# Substitutions in an antibody Fv against a bacterial DUF2190 domain-containing protein

Target, a bacterial DUF2190 domain-containing protein: MQPLNKNYVAEDATAQYLIAKAGTTNEKTLKSDAAAVNQLGVICQPGTVAIGDRTDITILGEAEVLCAGNIDAGKSFTSDGAGKAVAANAGERATGIVLEAGAATRIVRCLVIPHTA

Starting Fv, with heavy (HC) and light (LC) chains each numbered sequentially: VH: EVQLVESGGALVQPGRSLRLSCAASGFTFSKTYMHWVRQAPGKGLEWVSGIENRGRPLGYADSVKGRFTISRDNAKNSLYLQVNSLRAEDTALYYCVKQEDPIDEELLGFDYFDYWGQGTLVTVSS VL: DIVMTQFPLSLPVTPGEPASISCRSSQSLESDLGDNLLDWYLQKPGQSPQLLIYLASNRASGVPDRFSGSGSGTDFTLKISRVEAEDVGVYYCMQYLQPTTFGQGTRLEIK

The predicted pose of the binder on its target:
Amino acid sequence: MQPLNKNYVAEDATAQYLIAKAGTTNEKTLKSDAAAVNQLGVICQPGTVAIGDRTDITILGEAEVLCAGNIDAGKSFTSDGAGKAVAANAGERATGIVLEAGAATRIVRCLVIPHTA
Amino acid sequence: EVQLVESGGALVQPGRSLRLSCAASGFTFSKTYMHWVRQAPGKGLEWVSGIENRGRPLGYADSVKGRFTISRDNAKNSLYLQVNSLRAEDTALYYCVKQEDPIDEELLGFDYFDYWGQGTLVTVSS
Amino acid sequence: DIVMTQFPLSLPVTPGEPASISCRSSQSLESDLGDNLLDWYLQKPGQSPQLLIYLASNRASGVPDRFSGSGSGTDFTLKISRVEAEDVGVYYCMQYLQPTTFGQGTRLEIK
Repeated sequence: MQPLNKNYVAEDATAQYLIAKAGTTNEKTLKSDAAAVNQLGVICQPGTVAIGDRTDITILGEAEVLCAGNIDAGKSFTSDGAGKAVAANAGERATGIVLEAGAATRIVRCLVIPHTA
Repeated sequence: EVQLVESGGALVQPGRSLRLSCAASGFTFSKTYMHWVRQAPGKGLEWVSGIENRGRPLGYADSVKGRFTISRDNAKNSLYLQVNSLRAEDTALYYCVKQEDPIDEELLGFDYFDYWGQGTLVTVSS
Repeated sequence: DIVMTQFPLSLPVTPGEPASISCRSSQSLESDLGDNLLDWYLQKPGQSPQLLIYLASNRASGVPDRFSGSGSGTDFTLKISRVEAEDVGVYYCMQYLQPTTFGQGTRLEIK
């Protein structure tokens, strides 16, 4: 199964492996900063993305995400305040599930599948 | 000028609880990860716990898991550590520690501790 | 947990001479992005720790250039090219792959 990627214009600086949220319009994105419904997916554009540049975001399917804390394999992940993955609490909006155990500084395989944890 | 001022340390009997506090100023607290690190008398440093900028704990050291709870109040620029079921081995100077501010230019930057408070002393003794 | 081992634990040094402190980790500290997640801290007598070196080799702001860090993977070194009296204290290495852990400390003293 191929991941579904969609192209957006970045309204702030972001980078590969960070969680993205909806920007001010349909075609724009911001770095995610909360466990909120507007999480879109994970940046898959290699390297850094400057404000105003285009970037690809995996909005459904397999991706790689940067973690900021411990997440057991198979558990839901959501955004911290810097667009990094942390374990989702019950009732929080999650970007997806991790496919391997996450820890601070780790980049792990995940499945982008928006849901309520 | 970054300032971190800890309080709440005391001499207590085993099994008691304390709430440690840290008042922060001189930086944008609500955008900054914070940590507690402790140092037993005459011993080295031990990380206790950390918390991301919106209040989600990053984890706990195995020695304190289930007994300690980290929290923050961004409206009061304050970091907390609830220390329950205290044991003699929890005797230490507890430091409030600021992680490097998020860097817009280095979005994947990693955690180092750029400022430390003076510490608050917890002594657990019969 | 990642065990951090420092050597030596006690380091008497003649003023003006170089000093070298080693830190070895039980597993690689290289992040998935290629950075070595190791810091060096100095705790002067009666003071809180202060950052010297981050990401193995970068000097923190205000740290004299006689301090340098090097190494990768599991083996790291802090060097002081010319020890001064103000350099007395305990030096700690710290890794910050989870969970964060410190070395035992190296006490540097003027002999």

All structures and binding effects described here were computed rather than measured, so however reasonable they look, they remain predictions.

## CDR-L1 and the heavy-chain loops

The first variant changed LC aspartate 32 to methionine. The aspartate had formed a salt bridge with target Arg106, and both packed against target Ile107 and hydrogen-bonded to its backbone. Computed binding went down sharply, and no reliable pose emerged. Methionine probably could not replace those polar interactions. The starting design remained the current lead.

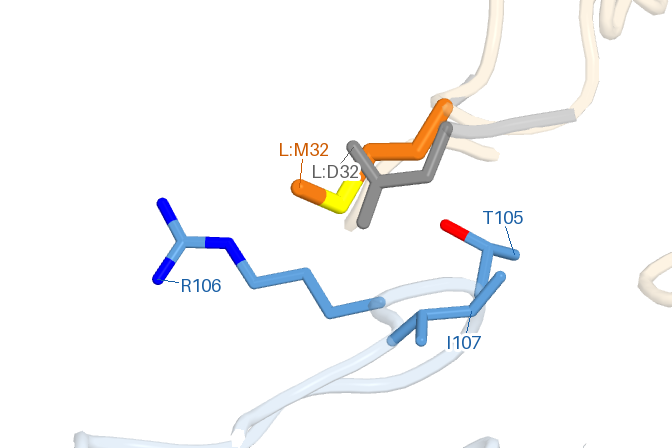
LC aspartate 32 to methionine beside target Thr105, Arg106 and Ile107, with the old side chain gray, the new one orange and target residues blue. Throughout, dashed lines are the polar contacts of just the one model drawn; the text goes by what most predictions agree on, which may be fewer bonds.

The next variant combined HC glutamate 52 to arginine, HC phenylalanine 110 to isoleucine and LC leucine 37 to alanine. Only the leucine had made a steady contact, with target Thr105. The combination ranked far worse and could not be placed with confidence. Charge reversal or lost packing may have contributed, but the effects were inseparable.

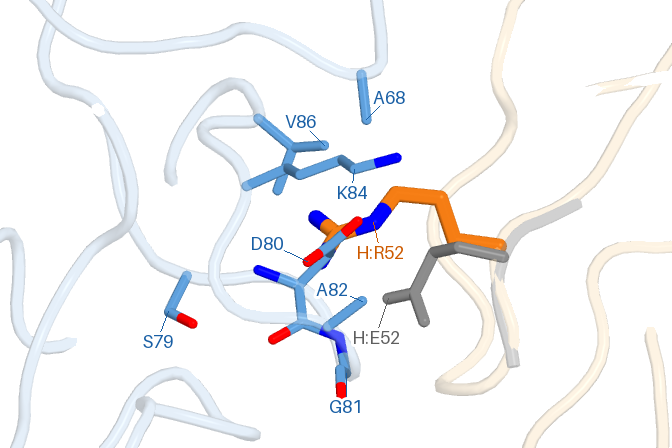
HC glutamate 52 to arginine, overlaid on the earlier pose near target Ala68, Asp80, Lys84 and Val86.

HC leucine 108 to isoleucine, HC phenylalanine 110 to isoleucine and LC aspartate 32 to tyrosine were then made together. The leucine had rested against target Ala15, Leu18 and Leu66, the aspartate had held target Arg106 and Ile107, and the phenylalanine had no stable partner. This variant ranked worse. Its pose was uncertain, though losing the LC Asp32 salt bridge was again a plausible cause.

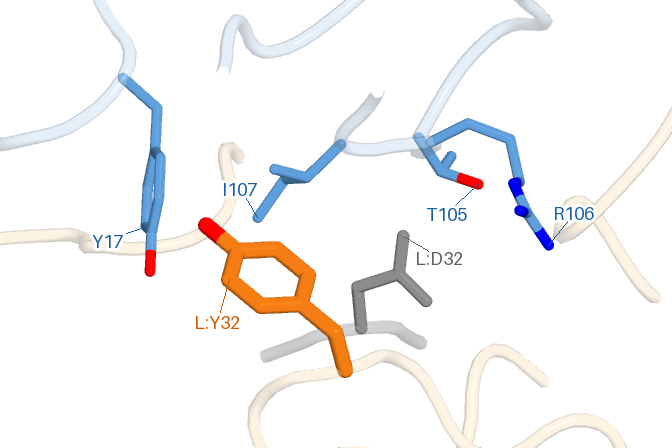
LC aspartate 32 to tyrosine, overlaid on the earlier pose near target Tyr17, Arg106 and Ile107.

Another variant carried HC tyrosine 33 to asparagine, HC leucine 107 to valine and LC leucine 33 to histidine. On the target, HC Tyr33 had packed against Ala68 and Asp80, hydrogen-bonding to the latter; HC Leu107 had touched Ala13, Thr14, Ala15 and Lys31; and LC Leu33 had touched Tyr17 and Ile107. Computed binding went down, leaving no dependable pose. Smaller or more polar side chains may have weakened several packing sites at once.

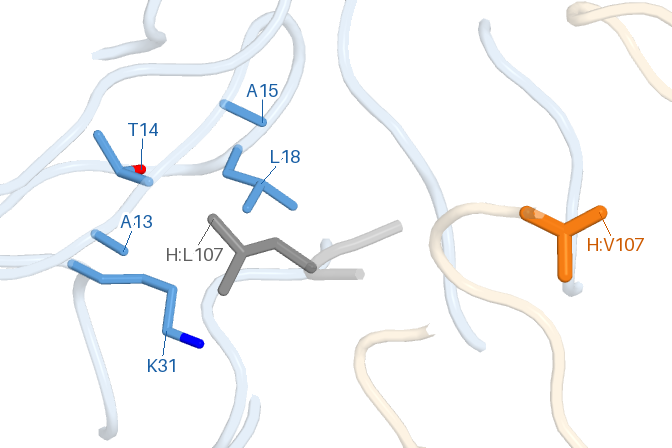
HC leucine 107 to valine, overlaid on the earlier pose near target Ala13, Thr14, Ala15 and Lys31.

## The heavy chain around target Asp80 and Val86

HC tyrosine 33 to histidine altered only the ring that had met target Ala68 and Asp80. This variant ranked better and became the current lead. The histidine kept the hydrogen bond and packing with target Asp80, while HC Lys31 gained contact with target Asp33 and Gly81. HC Asn53 and HC Arg56 lost hydrogen bonds to the target backbone. A compact polar ring perhaps let CDR-H1 settle closer.

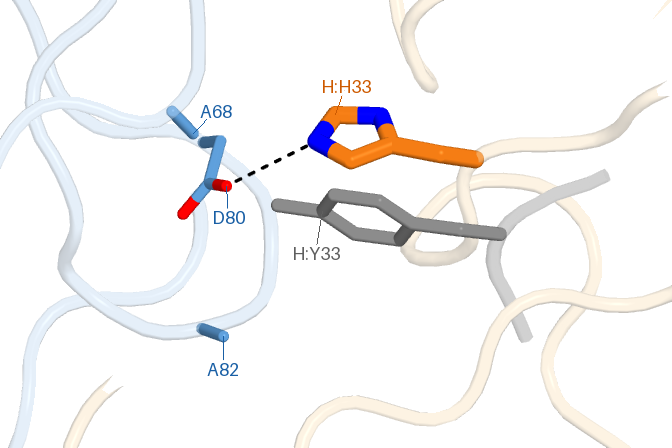
HC tyrosine 33 to histidine beside target Ala68, Asp80 and Ala82.

HC aspartate 101 to tyrosine replaced a CDR-H3 residue that had only grazed target Ala82. Computed binding went down. The tyrosine packed against target Ala82 and Lys84, so the added contact did not explain the decline.

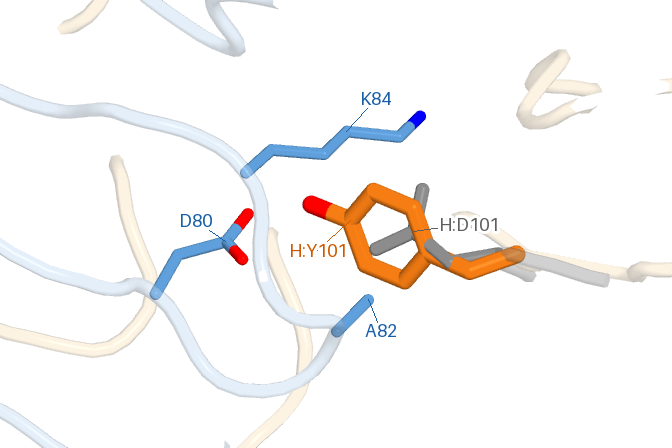
HC aspartate 101 to tyrosine beside target Asp80, Ala82 and Lys84.

In CDR-H2, HC arginine 56 to histidine changed a residue lying loosely against target Asn70, Ala87 and Asn89. The result ranked worse. The histidine still brushed target Ala87 and Asn89, and HC Phe110 gained packing with target Leu66, Ala68 and Lys84, but HC Lys31 left target Gly81. The interface seemed to have shifted, with no clear source for the penalty.

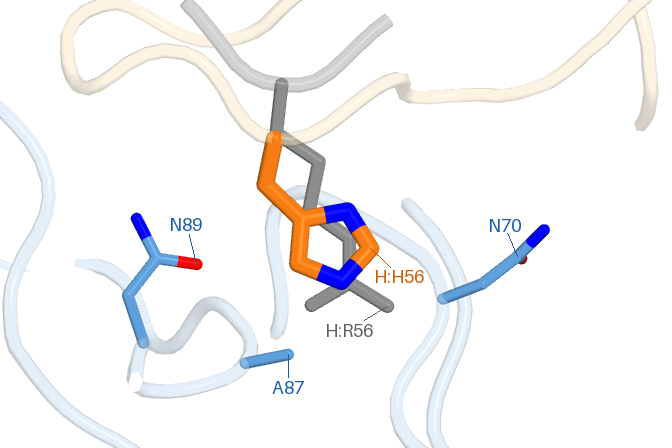
HC arginine 56 to histidine beside target Asn70, Ala87 and Asn89.

HC glutamate 52 to aspartate shortened a side chain that, in the current lead, lay against target Val86. Computed binding went up substantially, and the substitution was carried forward with HC His33. The aspartate retained that contact, HC His33 reached target Ala68, and HC Lys31 reached target Ala34. HC Arg54 moved its hydrogen bond from the backbone of target Ala87 to that of Ala34. Removing one methylene while keeping the charge may have let the neighbouring residues fit better in this background.

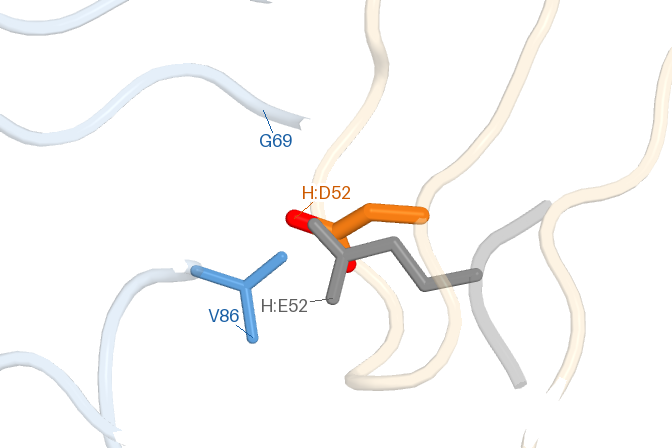
HC glutamate 52 to aspartate beside target Gly69 and Val86.

## CDR-H3 and CDR-L3

HC isoleucine 103 to aspartate put a charge at a position with no lasting target contact. It ranked far worse than the current lead. The aspartate found no partner either. HC Asp104 and HC Leu107 gained packing with target Ala13 and Lys31, respectively, while the HC Pro57 backbone lost its hydrogen bond to target Asn70. The effect was probably indirect, perhaps through loop shape.

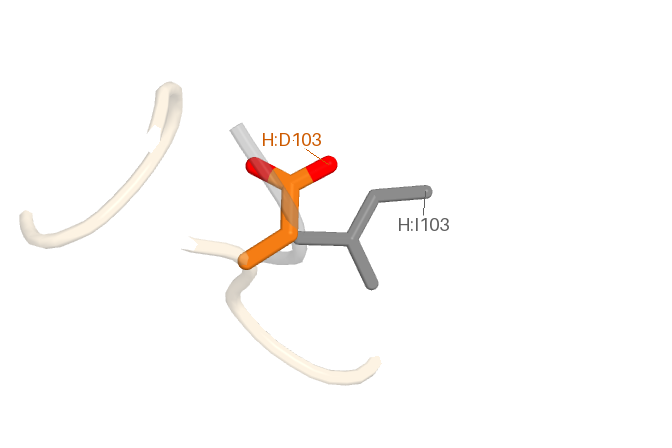
HC isoleucine 103 to aspartate, with no target residue near enough to draw.

LC tyrosine 96 to histidine exchanged a ring that had just reached target Thr105. Computed binding was essentially unchanged, and the substitution was not kept. The histidine made the same faint contact, suggesting that either ring served at this peripheral site.

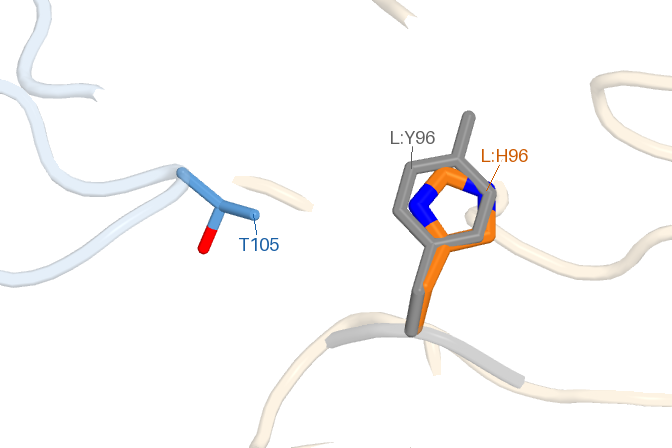
LC tyrosine 96 to histidine beside target Thr105.

HC aspartate 101 to tyrosine came up again, now alongside HC Asp52, where HC Asp101 had no consistent target contact. The ranking held about level, and the current lead stayed. The tyrosine hydrogen-bonded to target Asp80 and packed against target Ala82, and the HC Gly109 backbone bonded to target Lys84. Loss of a salt bridge between HC Lys31 and target Asp33 may have offset those gains.

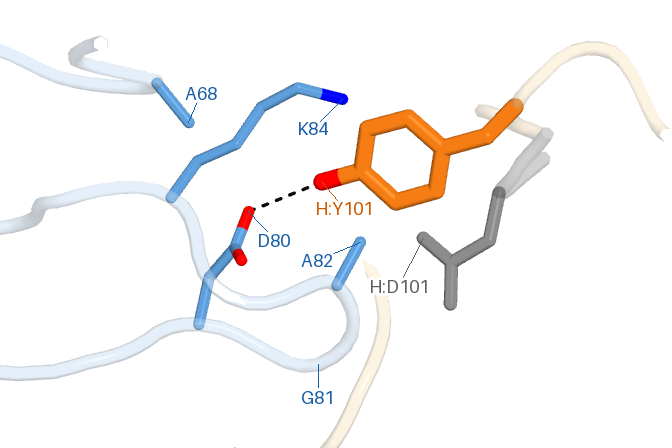
HC aspartate 101 to tyrosine beside target Ala68, Asp80, Gly81, Ala82 and Lys84.

Three adjacent substitutions followed: HC aspartate 101 to tyrosine, HC proline 102 to isoleucine and HC isoleucine 103 to aspartate. Only the proline had touched the target steadily, at Ala82. Computed binding went up, and all three entered the current lead. HC Tyr101 lay across target Asp80, Gly81 and Ala82 and hydrogen-bonded to the Gly81 backbone, while the other two made no stable contact.

Made singly in the same background, the tyrosine had been neutral and the aspartate strongly unfavourable. Replacing the rigid proline may have allowed a loop shape that suited both, although that substitution was never tested alone.

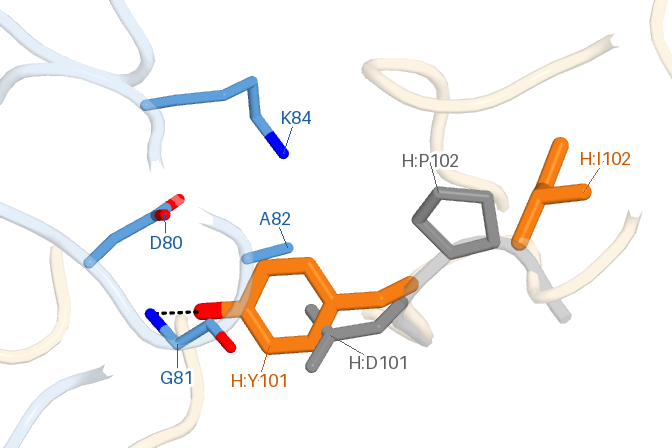
HC aspartate 101 to tyrosine and HC proline 102 to isoleucine beside target Asp80, Gly81, Ala82 and Lys84.

## CDR-H2 and the surrounding loops

The next variant joined HC asparagine 53 to serine, HC tyrosine 101 to serine and LC leucine 33 to valine. On the target, the asparagine had touched Asp80, the tyrosine Asp80 through Ala82, and the leucine Tyr17 and Ile107. Computed binding went down steeply. LC Val33 kept both partners, but HC Ser53 only skimmed target Asp80 and HC Ser101 disengaged. Despite some gains elsewhere, HC Arg54 lost target Ala34, Thr78 and Ser79. Removing the tyrosine ring was a plausible contributor, though not an isolated one.

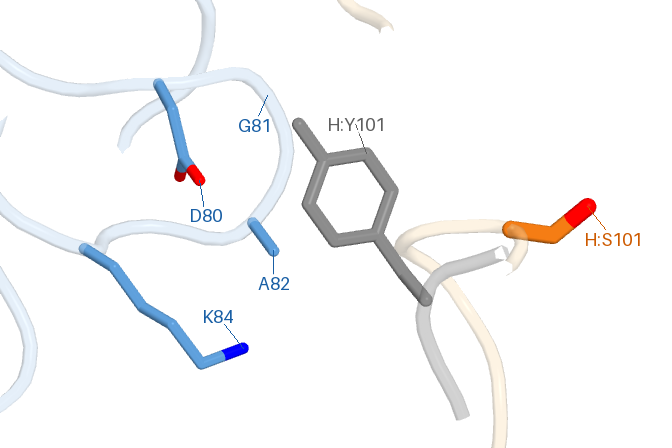
HC tyrosine 101 to serine beside target Asp80, Gly81, Ala82 and Lys84.

HC aspartate 52 to glutamate, HC asparagine 53 to serine and HC arginine 56 to serine were tested together. The aspartate and asparagine had packed against target Val86 and Asp80, respectively, and the arginine had by now formed a salt bridge with target Asp72. The variant ranked about the same and was not adopted.

HC Glu52 still met target Val86, while both serines made only marginal contact. HC Arg54 lost target Ala34 and Thr78, and HC Lys31 traded target Ala34 for Asp33 and a backbone hydrogen bond with Gly81. These new contacts may have compensated, and the earlier advantage of HC Asp52 appeared to depend on its surroundings.

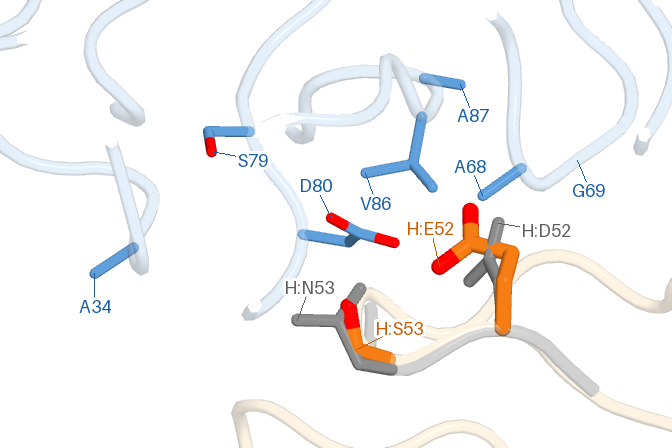
HC aspartate 52 to glutamate and HC asparagine 53 to serine beside target Ala34, Ser79, Asp80 and Val86.

HC asparagine 53 to tyrosine enlarged a residue resting on target Asp80. This variant ranked far worse. The tyrosine packed against target Ser79 and Asp80 and hydrogen-bonded to the backbones of target Ala35 and Ser79. However, HC Asp52 lost target Val86, HC Lys31 lost target Ala34, and HC Arg54 switched from target Ala34 back to Ala87. The bulky ring likely made its own contacts by displacing its neighbours.

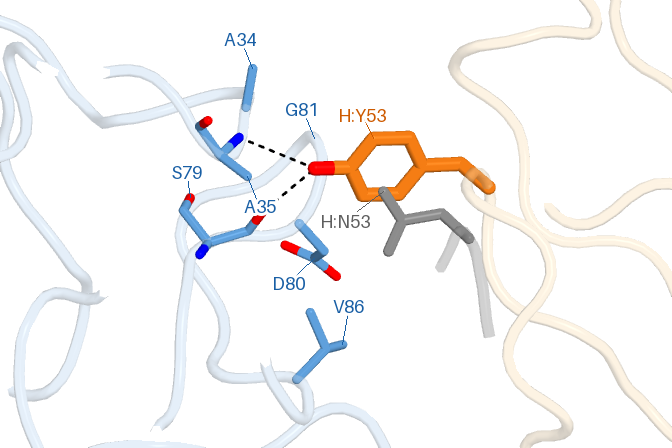
HC asparagine 53 to tyrosine beside target Ala34, Ala35, Ser79 and Asp80.

A further variant combined HC glutamate 100 to serine, HC aspartate 111 to phenylalanine and LC glutamine 98 to glutamate. In the current lead, only the aspartate had a steady partner, forming a salt bridge with target Lys84. Computed binding went down markedly, and the pose became unreliable. Losing that charge pair was a reasonable explanation, but the other substitutions could also have mattered.

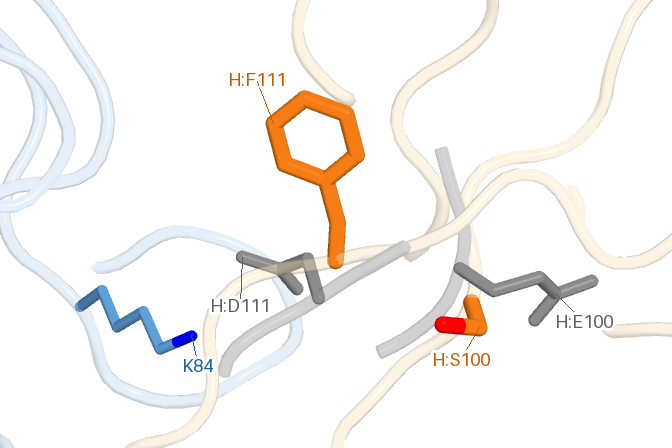
HC aspartate 111 to phenylalanine and HC glutamate 100 to serine, overlaid on the earlier pose near target Lys84.

## The whole interface

The best design ranked far better than the start and had a confidently predicted interface. It carried five substitutions, all in the HC: tyrosine 33 to histidine, glutamate 52 to aspartate, aspartate 101 to tyrosine, proline 102 to isoleucine and isoleucine 103 to aspartate.

Final Fv: VH: EVQLVESGGALVQPGRSLRLSCAASGFTFSKTHMHWVRQAPGKGLEWVSGIDNRGRPLGYADSVKGRFTISRDNAKNSLYLQVNSLRAEDTALYYCVKQEYIDDEELLGFDYFDYWGQGTLVTVSS VL: DIVMTQFPLSLPVTPGEPASISCRSSQSLESDLGDNLLDWYLQKPGQSPQLLIYLASNRASGVPDRFSGSGSGTDFTLKISRVEAEDVGVYYCMQYLQPTTFGQGTRLEIK

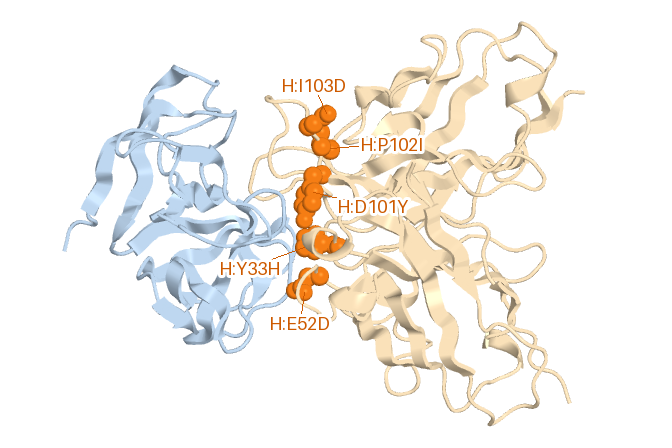
The whole final complex, with the target pale blue, the binder pale orange and side chains that differ from the start as orange spheres.

Around target Asp80 and Val86, the predictions favored compact polar residues: HC His33, Asp52 and Asn53. Beside them, HC Arg54 hydrogen-bonded to the backbones of target Ala34 and Ser79 and paired with target Glu92, while the backbone of HC Pro57 and Leu58 held target Asn70. An aromatic HC Tyr101 over target Asp80 through Ala82 was favored only together with HC Ile102 and Asp103.

Elsewhere, the predictions favored acidic side chains opposite the target's basic ones: LC Asp32 at Arg106 and, less certainly, HC Asp111 at Lys84. Nonpolar packing came from LC Leu33 on target Tyr17 and Ile107, LC Leu37 on target Thr105, and HC Leu108 on target Ala13 and Thr14, though none of these was varied alone.

The predictions argued against removing the LC Asp32 carboxylate, placing a bulky ring at HC position 53 or histidine at HC position 56, and introducing HC Asp103 by itself. They favored a good fit across neighbouring loops over extra contacts from any one side chain.